The target was the CRISPR system Cms protein Csm2.

Target sequence: MVNYFYDDEDKQKIKVTLLEGKAKTWAKSFLDKTNTGKEKPLSSTQLRKFHFEVKNLEEGLKNKLKPDVEFARVRPLLKMIKSKAAYSCRTPGKDRKIPESFKKYIDEMIDNVHDYSDFKAFALCFEAVVGYFYGEGGK

Starting minibinder sequence: MEERLEELKEFVYSLIDSLREYFKEEFNLDLSYNSEFYYDEEDEELVAHVGAFIYPIDDEEKTPVIYITLVVEATEDDFYVEGDIYELEN

Every complex described here was modelled, and every binding outcome was predicted from those models rather than measured.

The first step made the binder mutations P64Y+E73Y. Loop residue P64 hydrogen-bonded through its backbone to target R73, while E73, on strand 3, had no lasting contact. The modelled interaction got stronger, and this became the working design. Y64 kept the backbone bond, lay against target G60 and K64, and hydrogen-bonded to the G60 backbone. Y73 found no partner, which hinted that the larger loop residue mattered more, though neither mutation was tested alone.

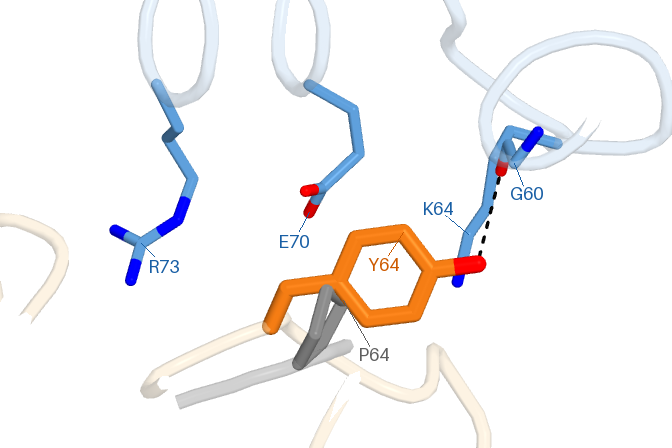
P64Y near target G60, K64 and R73, with the old side chain gray, the new one orange and target residues blue. Each close-up shows one of several predicted models, with close polar atoms joined by dashes; the discussion ignores those that don't recur across predictions.

Next came F53Y+V65L+D84E+Y86F, across strands 2 to 4. F53 rested on target L57 and G60, V65 grazed R73, D84 grazed K84, and Y86 touched L77 and M80 while hydrogen-bonding to K84. The predicted interaction weakened, so the set was dropped. Y53 added target contacts and E84 formed a salt bridge with K84, but E84 also approached target E53, and F86 lost M80 and K84. Repulsion and the missing hydroxyl may have outweighed the gains.

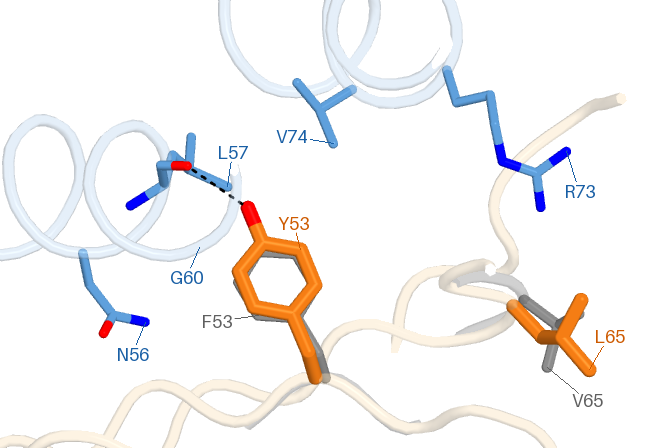
F53Y and V65L beside target L57, G60, R73 and V74.

E42K+K62E reversed two loop charges. E42 had formed a salt bridge with target K40, and K62 a backbone hydrogen bond with target K64. Modelled strength stayed about the same, and the working design stood. K42 lost the bridge, while E62 kept the bond, as expected of a main-chain contact.

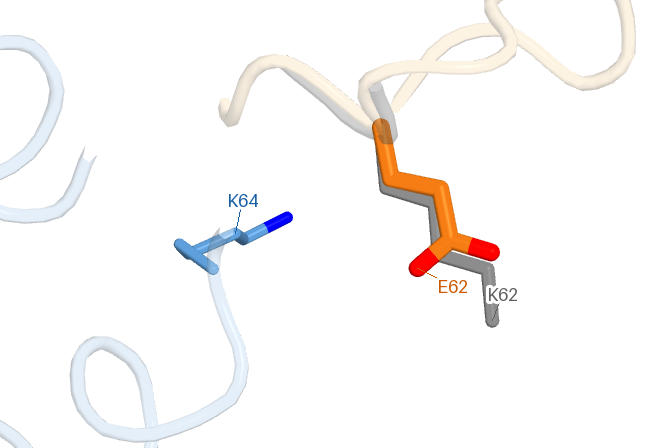
K62E next to target K64.

E42Q+K62Q put neutral side chains at those same positions, opposite target K40 and K64. The prediction again hardly moved, and neither was kept. Q42 only brushed target K40 and S43, and Q62 retained the backbone bond. The bridge to K40 therefore seemed dispensable.

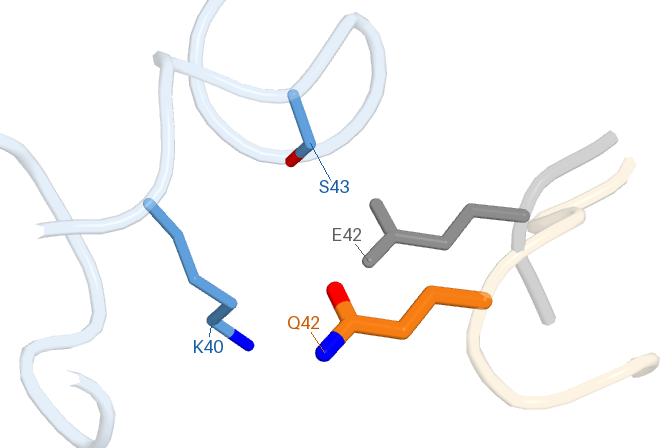
E42Q near target K40 and S43.

V65D replaced the strand 3 valine that only grazed target R73. This strengthened the modelled interaction and entered the working design. D65 formed a salt bridge with R73, and that charge pairing probably more than repaid a few contacts lost nearby.

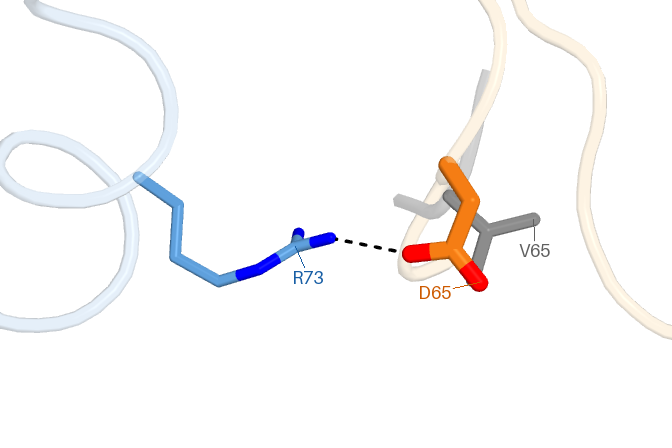
V65D facing target R73.

Y38F removed the hydroxyl from a strand 1 tyrosine that lay against target T45 and R48 and hydrogen-bonded to the T45 backbone. The modelled interaction became much weaker, so Y38 stayed. F38 touched both residues but could not make the bond, the likeliest cost in this setting.

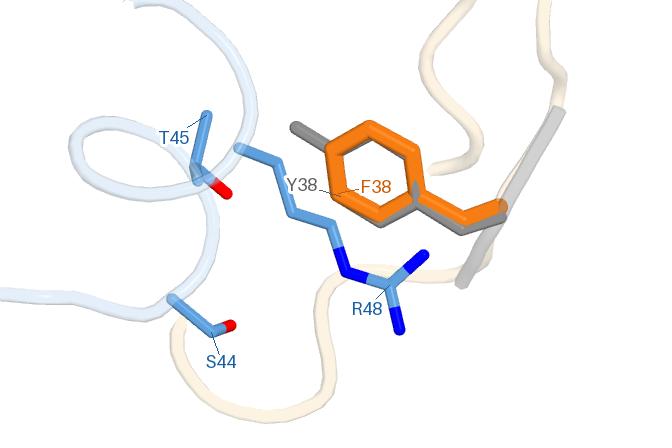
Y38F beside target S44, T45 and R48.

Y38F+H49F combined that mutation with one on strand 2, where H49 sat against target R48, K49 and F52. The pair gave a stronger predicted interaction and was carried forward. F49 kept the histidine's partners, F38 also reached target S44, and binder D40 gained a hydrogen bond to the T45 backbone. Since Y38F alone had hurt, H49F made the difference, perhaps through better nonpolar packing, with D40 replacing the lost bond. A mutation's effect could evidently depend on its neighbours.

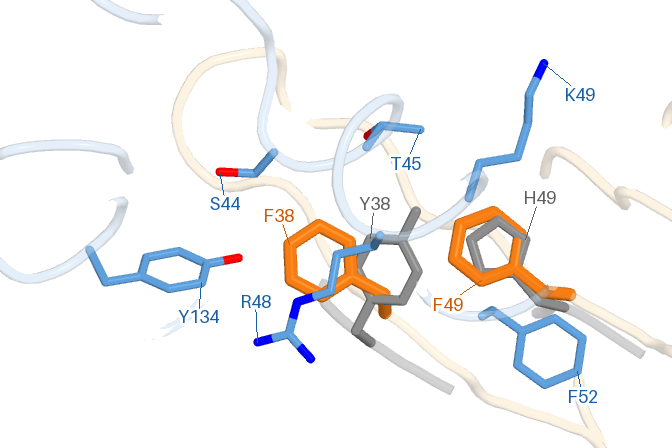
Y38F and H49F with target S44, T45, R48, K49 and F52.

The following step was S35W+D40T+F53H+Y64D. On strand 1, S35 skimmed target F52 and D40 hydrogen-bonded to T45. F53 touched target N56 and G60, and the Y64 ring now lay on V74 and L77. The computed interaction weakened sharply, and all four were discarded. H53 gained hydrogen bonds to N56, but T40 lost those to T45, and D64 traded packing for a position near negatively charged target E70. Salt bridges to target R48 and R73 also vanished, so several losses probably added up.

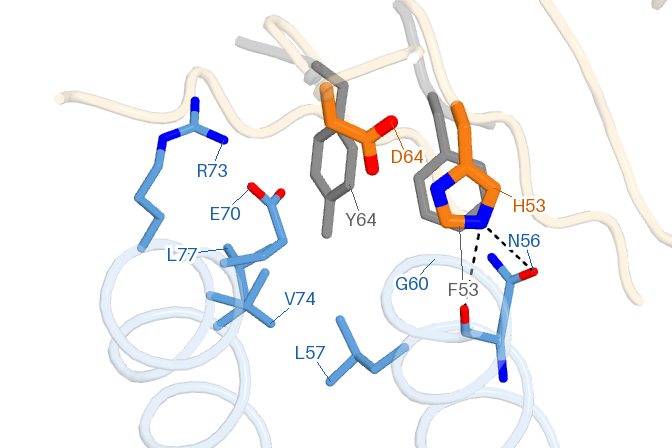
F53H and Y64D among target N56, G60, E70, V74 and L77.

F38H+D40Y altered strand 1, where F38 contacted target S44, T45 and R48, and D40 hydrogen-bonded to T45. The result was a weaker modelled interaction, and the pair was left behind. H38 retained only R48, while Y40 covered all three residues without hydrogen bonds. Added bulk apparently did not make up for the lost contacts.

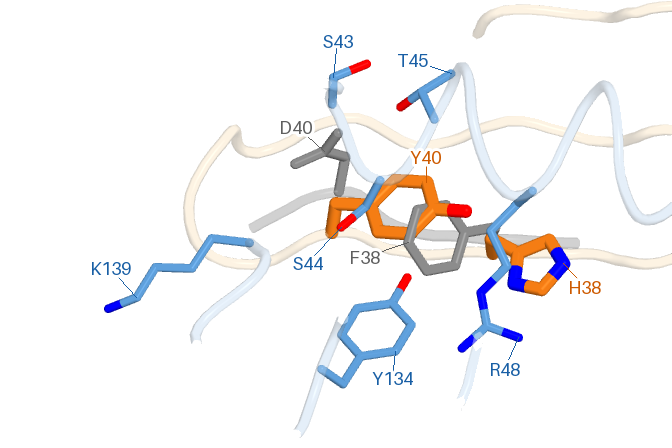
F38H and D40Y near target S44, T45 and R48.

E7K+D43E+Y67M+V71D followed. Helix residue E7 had no lasting contact, and loop residue D43 brushed target S43. On strand 3, Y67 hydrogen-bonded to target N56 and touched L57 and L77, while V71 leaned on target K49. The modelled interaction grew stronger, and all four joined the working design. M67 kept both leucine contacts, and D71 formed a salt bridge with K49. That bridge may have helped despite like charges meeting (binder D71 with target E53, binder E43 with target D95), but no mutation was isolated.

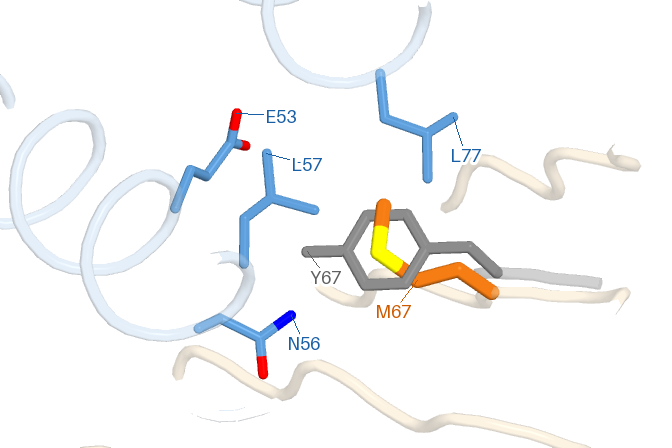
Y67M beside target N56, L57 and L77.

In E36L+E82I, strand 1 residue E36 had bridged to target R48 and touched F52, whereas E82, on strand 4, had no regular partner. Predicted strength was essentially unchanged, and the pair was not adopted. L36 kept F52 without the bridge, and I82 stayed unengaged, suggesting that the charge at binder position 36 was optional.

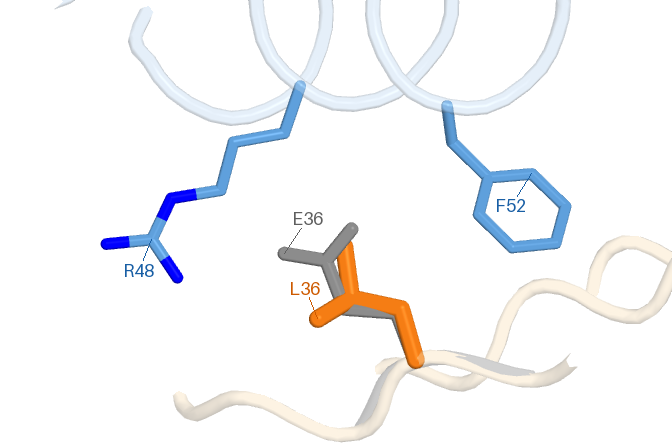
E36L with target R48 and F52.

F49N exchanged the ring lying across target R48, K49 and F52 for a small amide. The interaction weakened in the model, so F49 remained. N49 reached only F52, and binder D71 lost its bridge to target K49. Like the comparison with histidine, this pointed to a need for a broad nonpolar surface.

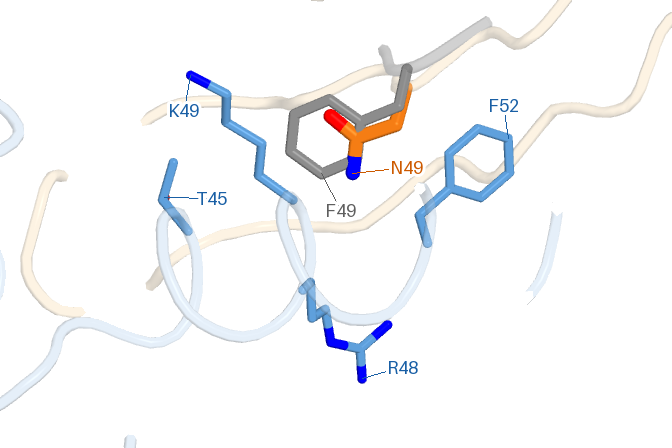
F49N opposite target R48, K49 and F52.

E61Y changed a loop residue that bonded through its backbone to target K64, touched L65 and hydrogen-bonded to the L65 backbone. The modelled interaction held roughly level, and E61 stayed. Y61 lost the bond to L65 but rested against both residues, possibly an even trade.

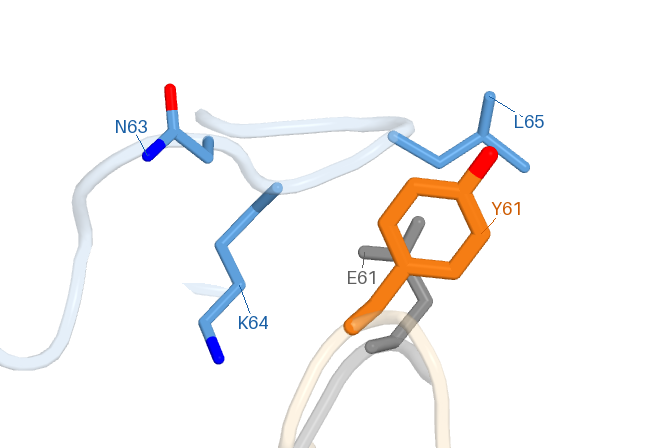
E61Y near target N63, K64 and L65.

E36I revisited the glutamate that paired with target R48 and lay on F52. It made little difference to the predicted interaction and was not kept. Like leucine, isoleucine retained only F52. A new salt bridge between binder E82 and target R96 may have offered some compensation.

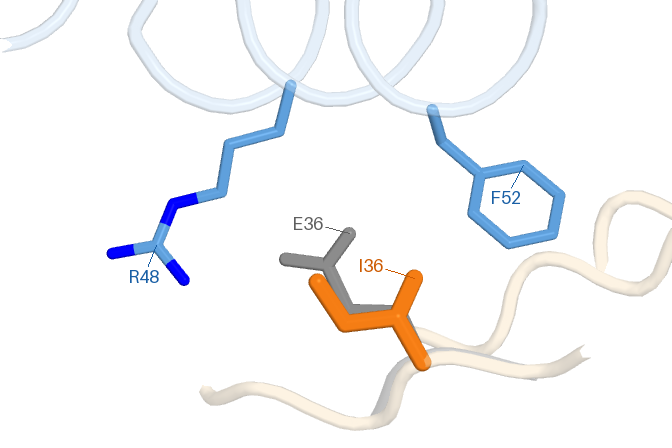
E36I beside target R48 and F52.

N34S+E61R involved strand 1 residue N34, which touched target F52 and E59 and hydrogen-bonded to N56, and E61, alongside target K64 and L65. A weaker modelled interaction ruled the pair out. S34 kept only F52, and R61 only its backbone bond to K64. Either loss could have been responsible, as could placing an arginine near that lysine.

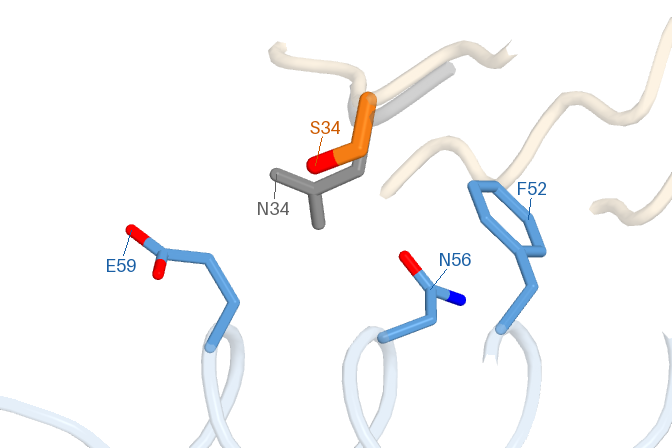
N34S with target F52, N56 and E59.

D71E+L88E lengthened the aspartate paired with target K49 and replaced a strand 4 leucine resting on target V74 and L77. The predicted interaction was far weaker, and the working design was retained. E71 preserved the bridge, still near target E53, whereas E88 left the nonpolar pair for target R73. Putting a charge at a hydrophobic patch was the more plausible cause.

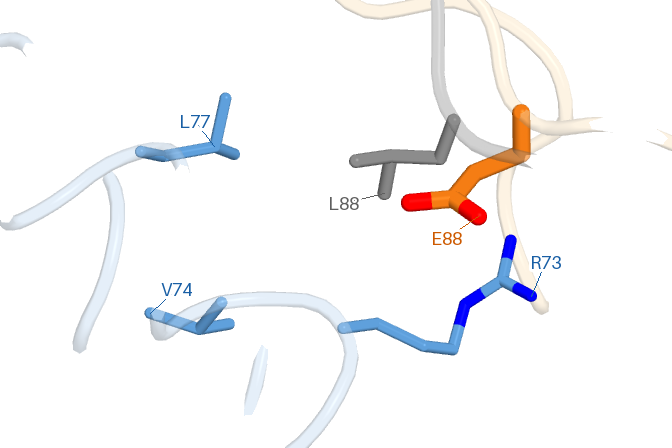
L88E near target R73, V74 and L77.

Another step combined N34R+E36M+F49P+Y73D. The first three original residues surrounded target F52, with N34 also bonding to N56, E36 to R48, and F49 covering R48 and K49. Binder Y73 touched target R96. The modelled interaction got much weaker, and the set was rejected. R34 kept its partners, but M36 and P49 held only F52, and D73 lost R96. Proline was a likely culprit, since it removed the aromatic ring and tends to disrupt strands, though its share was not separated.

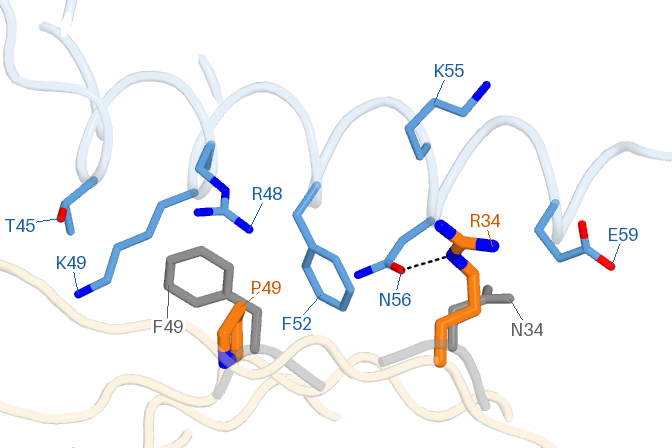
N34R and F49P among target R48, K49, F52, N56 and E59.

The best design overall carried E7K+Y38F+D43E+H49F+P64Y+V65D+Y67M+V71D+E73Y. Its modelled interaction was far stronger than that of the starting design, and its interface was predicted with confidence.

Final sequence: MEERLEKLKEFVYSLIDSLREYFKEEFNLDLSYNSEFFYDEEEEELVAFVGAFIYPIDDEEKTYDIMITLDVYATEDDFYVEGDIYELEN

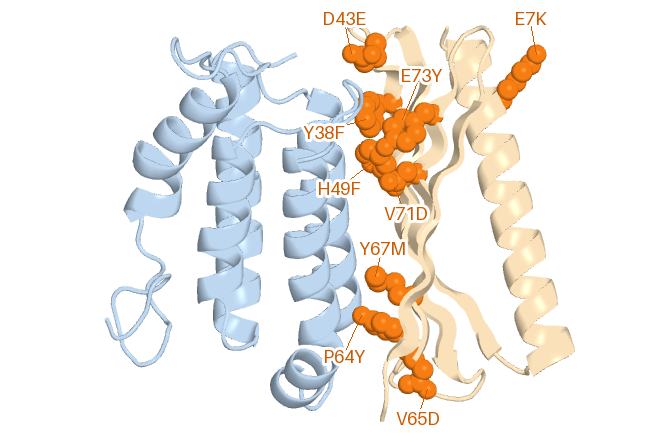
The final complex, with the target pale blue, the binder pale orange and side chains changed from the start as orange spheres.

Taken together, the predictions favored a binder that laid nonpolar side chains along the target's helices and offered acidic ones to nearby positive charges. Phenylalanine at binder position 49, against target R48, K49 and F52, and aspartate at 65, paired with target R73, had the clearest support. Binder Y64, M67, Y86 and L88 covered the hydrophobic patch around target L77, and binder F53 lay over target N56 and G60. Binder N34, D40 and D71 supplied polar links to target N56, T45 and K49, respectively. The evidence for these further positions came only from combined mutations.

Binder positions 36, 42 and 62 tolerated substitution, and 61 accepted tyrosine. The predictions argued against a small polar residue or proline at 49, against Y38F without F49, and, less directly, against acidic residues at 64 or 88 and against giving up the hydrogen bonds of N34, D40 or Y86.